# A minibinder against the UPF0102 protein NSCAC_1430

A tryptophan, the largest of the amino acids, sits on a beta strand whose backbone is available for pairing with another protein. It marks our site on the UPF0102 protein NSCAC_1430 from Candidatus Nitrosacidococcus tergens, and we approach it with an 82-residue minibinder. Nothing here is measured in an experiment: the structures and the effects on binding are all computed.

The target sequence: MNKNMNKGIQAEQLACDYLLAYGLSLIQRNYRCPYGEIDLIMEDRDSLIFIEVRYRTHNSFGSALESITTIKQHKIITTAQHYLHKMERIDKPCRFDAIGITPKQGGNSRIIWLVNAFQLN

The starting binder: MDRIREAFERIRRRAIEYLSREFGISEEELRRNLSGRDLLDFVFGLGVPLRVDPDDPASIERLVKVFKEHRDEFLELIRRLQ

That tryptophan is W113. Labels of this kind always mean target residues, while a "position" always belongs to the binder. The binder's first helix lies against L65 and F118, its third helix meets F61 and I112, and its strand pairs with I111, W113 and V115. Each step is compared with the parent, the best design up to that point.

## The helices and the paired strand

We begin with I to R at position 4, A to L at 7, R to Y at 10 and F to Q at 44. In the first helix, the isoleucine rests on L65, I68, Q73 and F118, while the other two graze the target. The third-helix phenylalanine fills a pocket lined by F61, G100 to T102, R110 and I112. This variant is predicted to bind far worse, with no reliable pose. Putting polar groups into two largely nonpolar sites is a plausible cause.

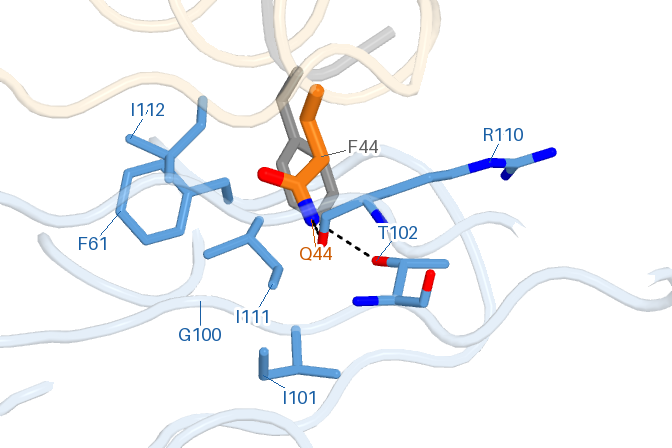
F to Q at position 44 near F61, T102 and I112, with the old side chain gray, the new one orange and target residues blue. Each close-up shows one of several predicted models, with close polar atoms joined by dashes; the text counts only contacts that most of the models share.

Step 2 combines M to Y at position 1, R to N at 37, R to M at 51 and V to I at 52. The methionine skims T70 and Q73, and position 37 forms a salt bridge with E66. On the strand, position 51 lies across Y22, W113 and V115, and 52 pairs with the target's backbone. The set is expected to hurt. The strand contacts survive but the salt bridge goes, which may account for part of the cost.

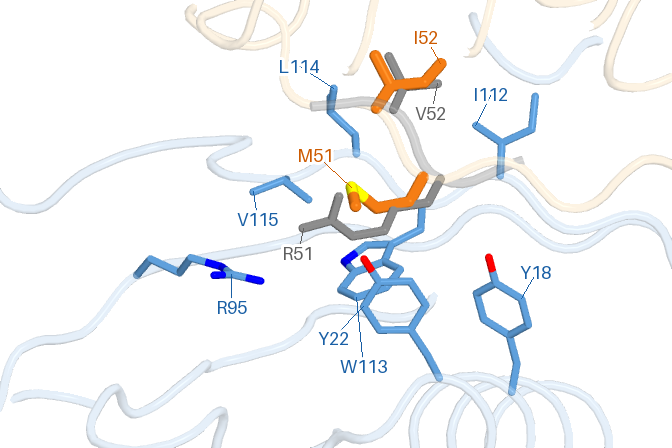
R to M at position 51 and V to I at 52, beside Y22, W113 and V115.

Step 3 makes only R to Q at position 51, where the arginine covers W113 and comes close to the like charge of R95. The result is predicted to bind worse. Glutamine removes that charge pairing, hydrogen-bonds to Y22 and still touches W113 and V115, so the contacts don't explain the loss. Perhaps arginine's long, flat, positive side chain suits the aromatic surface.

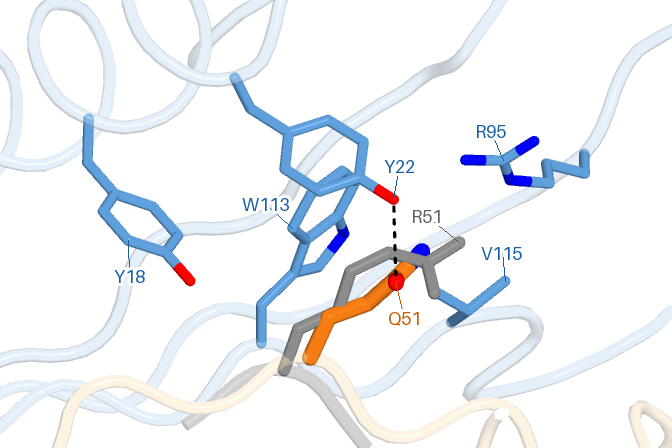
R to Q at position 51, with Y22, R95 and W113.

Step 4 brings D to T at position 41, L to I at 50, V to W at 52 and D to L at 55. The third-helix aspartate hydrogen-bonds to the backbone of F61 and G62, positions 50 and 52 make the strand pairing, and 55 brushes N116. Together these are expected to hurt badly, and no convincing complex emerges. Threonine may not replace the aspartate's bonds, and tryptophan may crowd the strand.

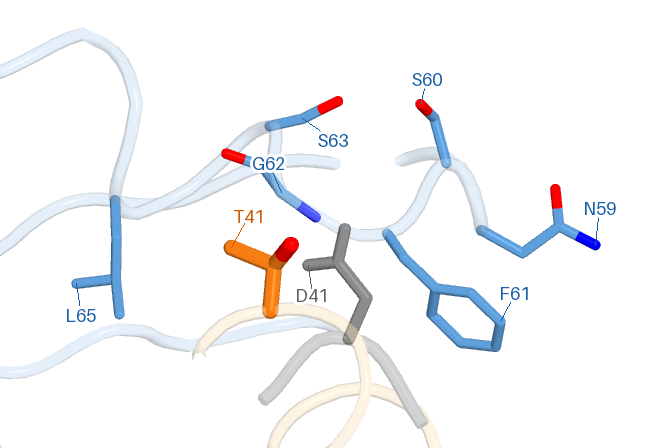
D to T at position 41, near S60, F61 and G62.

In the loop after the strand, a proline leans on L114, and step 5 is P to R at this position, 54. The variant is predicted to bind worse. Arginine leaves L114 and only grazes N116. Proline probably offers both a compact nonpolar surface and a stiffer loop.

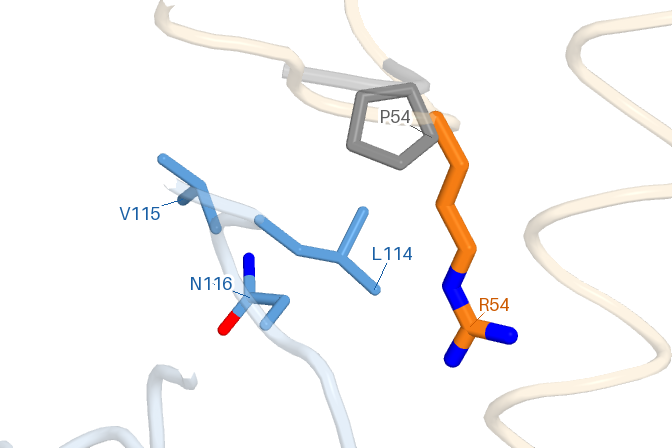
P to R at position 54, with L114, V115 and N116.

Step 6 is R to Q at position 37, D to N at 41, P to L at 49 and L to M at 50. The old residues supply, respectively, the E66 salt bridge, bonds to F61 and G62, a light touch on Y18 and I111, and strand pairing. We get a design predicted to bind much worse, without a dependable pose. Neutralizing two charged contacts at once could be responsible.

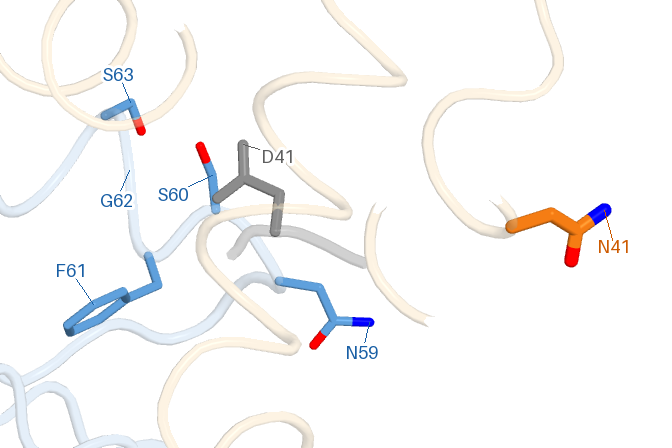
D to N at position 41 near F61 and G62, with the variant laid onto the parent's pose.

## The pocket between F61 and I112, and its surroundings

Step 7 isolates F to L at position 44, whose ring reaches N59 and G100 to T102 as well as F61, R110 and I112. This is expected to hurt greatly. Leucine holds on to F61, R110 and I112 but loses the rest. Being hydrophobic seems insufficient here without the reach and flat shape of the ring.

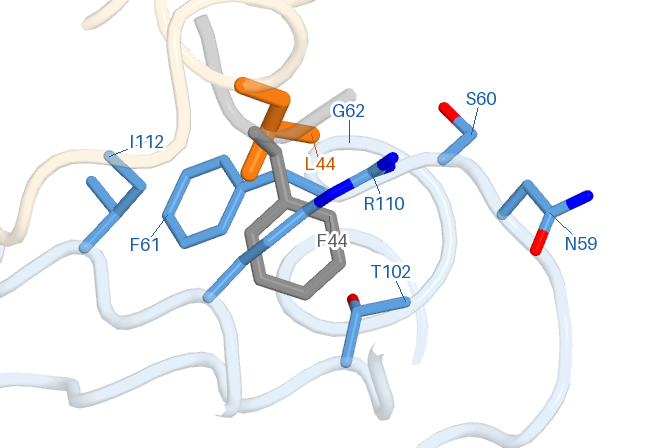
F to L at position 44, among F61, T102, R110 and I112.

Step 8 takes F to D at position 8, I to Y at 11 and V to A at 52. The first-helix phenylalanine sits on G62, L65 and E66, the isoleucine just reaches L114, and the valine pairs with W113 and V115. The design is predicted to bind far worse and has no well-defined pose. An aspartate facing greasy L65 and acidic E66 is one likely culprit.

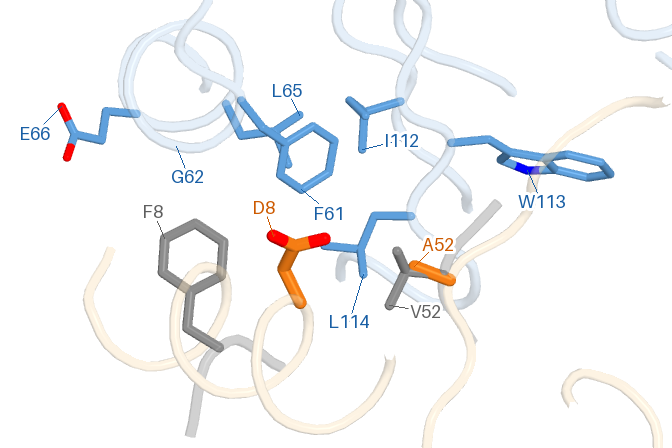
F to D at position 8 and V to A at 52, with L65, E66 and W113.

In step 9 we have F to M at position 44, P to A at 49 and L to A at 50, replacing the pocket ring, a faint contact with Y18 and I111, and a strand-pairing residue. The combination is expected to hurt severely. The alanines touch Y18 and keep the pairing, but methionine, like leucine, misses G100 to T102. An underfilled pocket is again a reasonable reading.

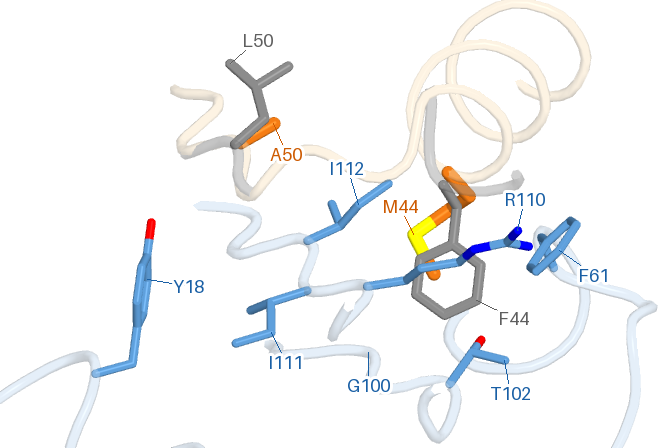
F to M at position 44 and L to A at 50, near F61, I111 and I112.

Step 10 is F to Y at position 44, adding a hydroxyl to the ring that lies between F61 and I112 and touches T102. This design is predicted to bind better and becomes the parent. Tyrosine stays against F61, R110 and I112, adds I111, and hydrogen-bonds to both the side chain and the backbone of T102. The pocket appears to have nonpolar walls and a polar end that the hydroxyl can satisfy.

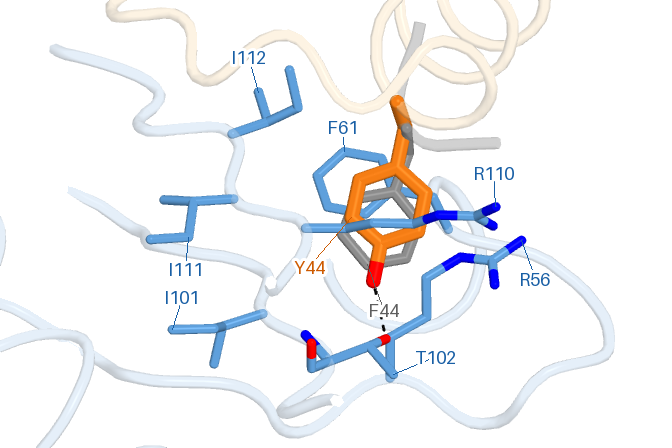
F to Y at position 44, with F61, T102 and I112.

Step 11 applies M to I at position 1, D to T at 2, D to H at 41 and Y to H at 44. The first two have little or no target contact, while the others bond to F61, G62 and T102. The variant is predicted to bind far worse. The first two positions gain contacts, but position 41 turns to E66, and the histidine at 44 loses F61 and the T102 bonds. The helices seem to shift out of their former fit.

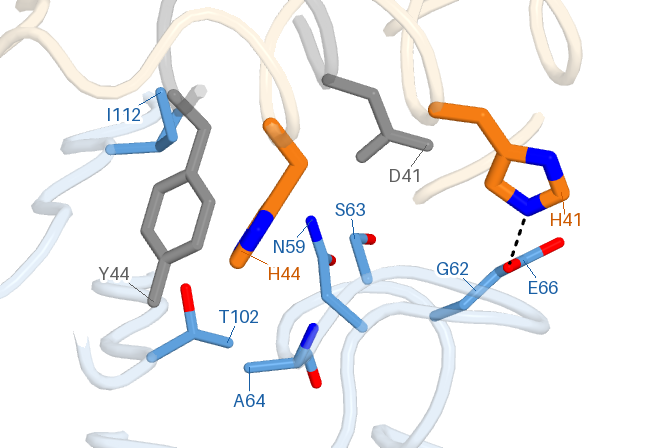
D to H at position 41 and Y to H at 44, near G62, E66 and T102.

For step 12, the replacements are Y to I at position 44, V to L at 48 and P to R at 49. Tyrosine occupies the pocket, and in the following loop valine skims I111 and I112 while proline rests on Y18. These are expected to hurt a great deal. Arginine gains a bond to the S109 backbone, but isoleucine abandons F61 and T102, which likely outweighs it.

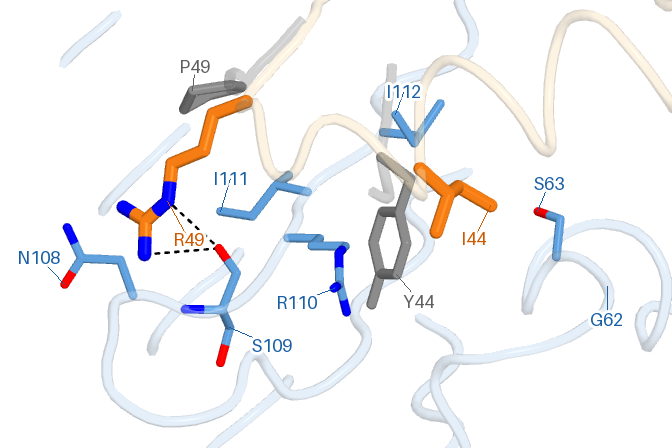
Y to I at position 44 and P to R at 49, with S109, R110 and I112.

## The L65 patch and the central contacts

Step 13 makes R to Q at position 3, I to L at 4 and L to M at 50. In this parent the arginine hardly reaches Q73 and A117, the isoleucine contacts L65, E66, I68 and A117, and the leucine pairs with I111 and W113. The trio is expected to help, and we carry it forward. Glutamine meets F118 and bonds to the Q119 backbone, leucine keeps L65 and A117, and methionine adds I112. Any of these might contribute.

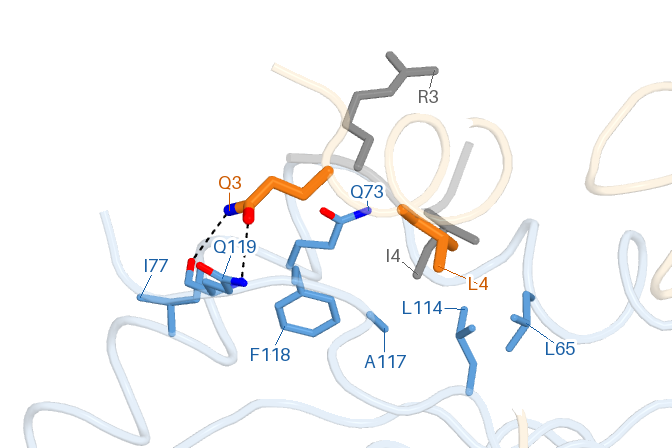
R to Q at position 3 and I to L at 4, with L65, F118 and Q119.

Step 14 is Y to E at position 44, where the tyrosine now bonds to the backbone of I101 as well as to T102. Glutamate is predicted to bind worse. It still hydrogen-bonds to T102 and touches I112, but loses F61 and most of the pocket wall. A polar tip apparently cannot stand in for the ring beneath it.

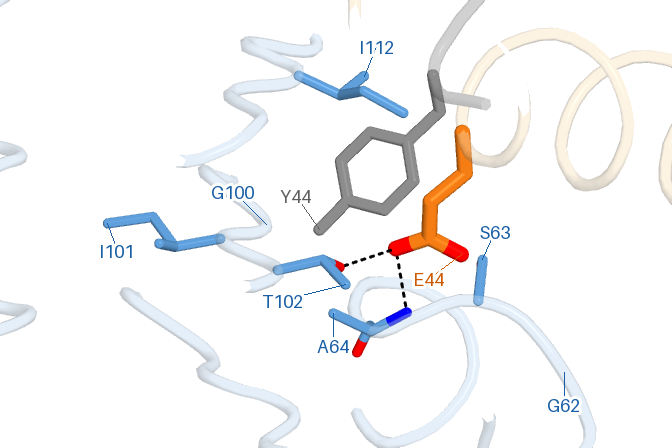
Y to E at position 44, near I101, T102 and I112.

Step 15 joins F to L at position 8, L to I at 39, E to A at 73 and I to L at 78. Only the phenylalanine has steady target contacts, with F61, L65 and L114. The design is predicted to bind better, so all four replacements enter the parent. The new leucine at 8 touches just L65, and position 4 regains I68. These contacts don't clearly explain the gain, which might come from packing within the binder.

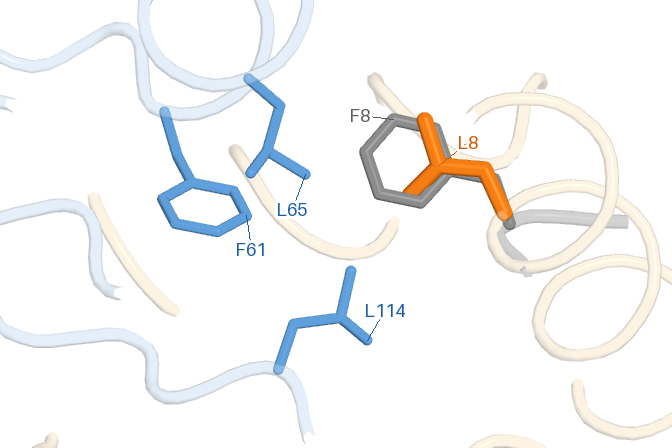
F to L at position 8, with F61, L65 and L114.

With step 16 comes R to Y at position 51, whose arginine now hydrogen-bonds to Y22 while lying over W113 and V115. The replacement is expected to hurt substantially. Tyrosine keeps the packing but loses the bond. Since glutamine made that bond and also fell short, arginine's charge or shape probably matters too, despite nearby R95.

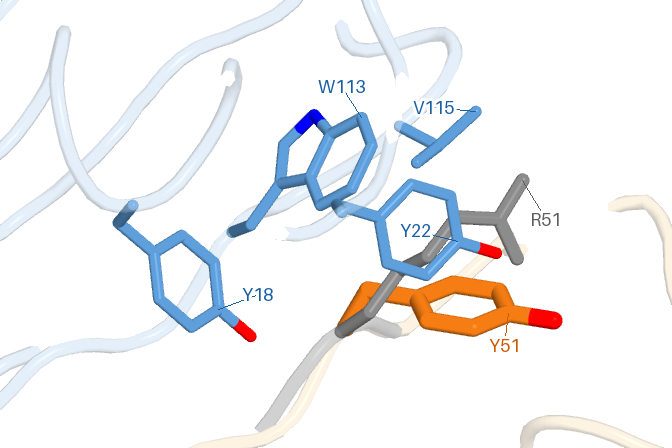
R to Y at position 51, beside Y22, W113 and V115.

Step 17 consists of D to S at position 2, Y to F at 44, G to E at 45 and M to L at 50. The aspartate bonds to Q73, the tyrosine to I101 and T102, the glycine skirts N59 and R110, and the methionine pairs with the strand. This set is predicted to bind worse. Pairing and most ring contacts remain, but the bonds to Q73, I101 and T102 vanish, consistent with the hydroxyl being useful.

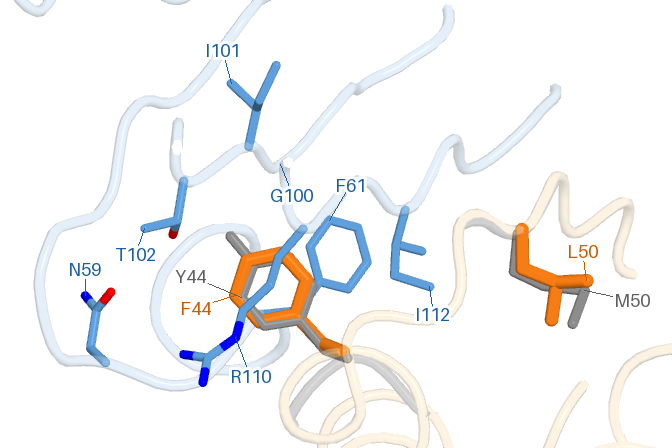
Y to F at position 44 and M to L at 50, with I101, T102 and I112.

In step 18 we see L to F at position 4, I to P at 11, D to N at 41 and P to V at 49. The leucine nestles against L65, I68 and A117, the isoleucine brushes L114, the aspartate bonds to F61 and G62, and the proline touches Y18. The expectation is that these hurt heavily. Phenylalanine retains only L65, and asparagine loses the backbone bonds. Proline may also disrupt the first helix.

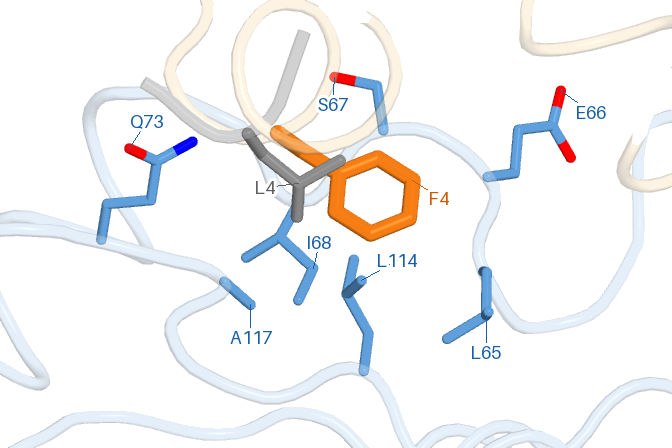
L to F at position 4, with L65, I68 and A117.

Step 19 is L to T at position 8, D to L at 41 and V to Q at 52, replacing residues that contact L65, the F61 and G62 backbone, and the target strand. The variant is predicted to bind far worse, and its pose is uncertain. Leucine's side chain cannot make the aspartate's hydrogen bonds, a likely liability among the three.

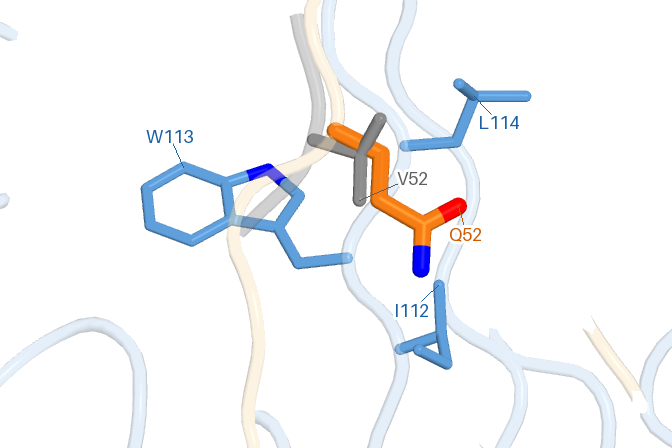
V to Q at position 52 near W113 and L114, with the variant laid onto the parent's pose.

## The whole interface

The best design comes from step 15 and includes the replacements of steps 10 and 13. It is predicted to bind far better than the start, with a confidently modelled interface.

Its sequence: MDQLREALERIRRRAIEYLSREFGISEEELRRNLSGRDILDFVYGLGVPMRVDPDDPASIERLVKVFKEHRDAFLELLRRLQ

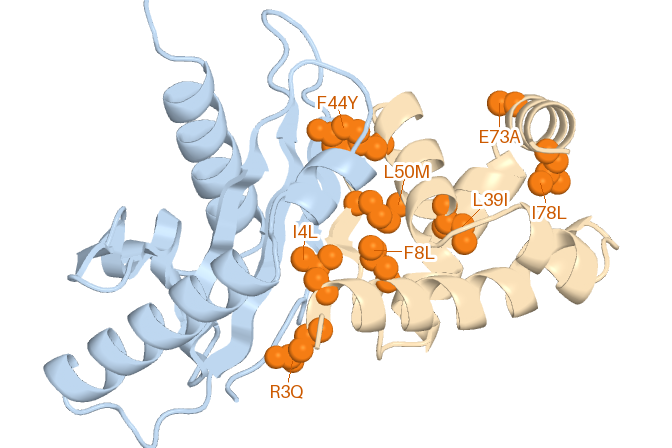
The final complex, with the target pale blue, the binder pale orange and side chains that differ from the start as orange spheres.

So what does this target want? The predictions favor tyrosine at position 44, with its ring between F61 and I112 and its hydroxyl at T102. They also favor arginine at 51 over Y22 and W113, and proline at 54 against L114. Single replacements support each of these choices.

The other preferences rest on grouped replacements and are less certain. They point to aspartate at 41 for the F61 and G62 backbone, arginine at 37 for E66, glutamine at 3 for Q119, and leucines at 4 and 8 on L65. Methionine at 50 and valine at 52 hold the strand pairing in the best design.

The predictions argue against smaller or aliphatic side chains in the pocket, against neutralizing position 51 merely because R95 is close, and, more tentatively, against giving up the aspartate at 41 or placing charges on the L65 patch.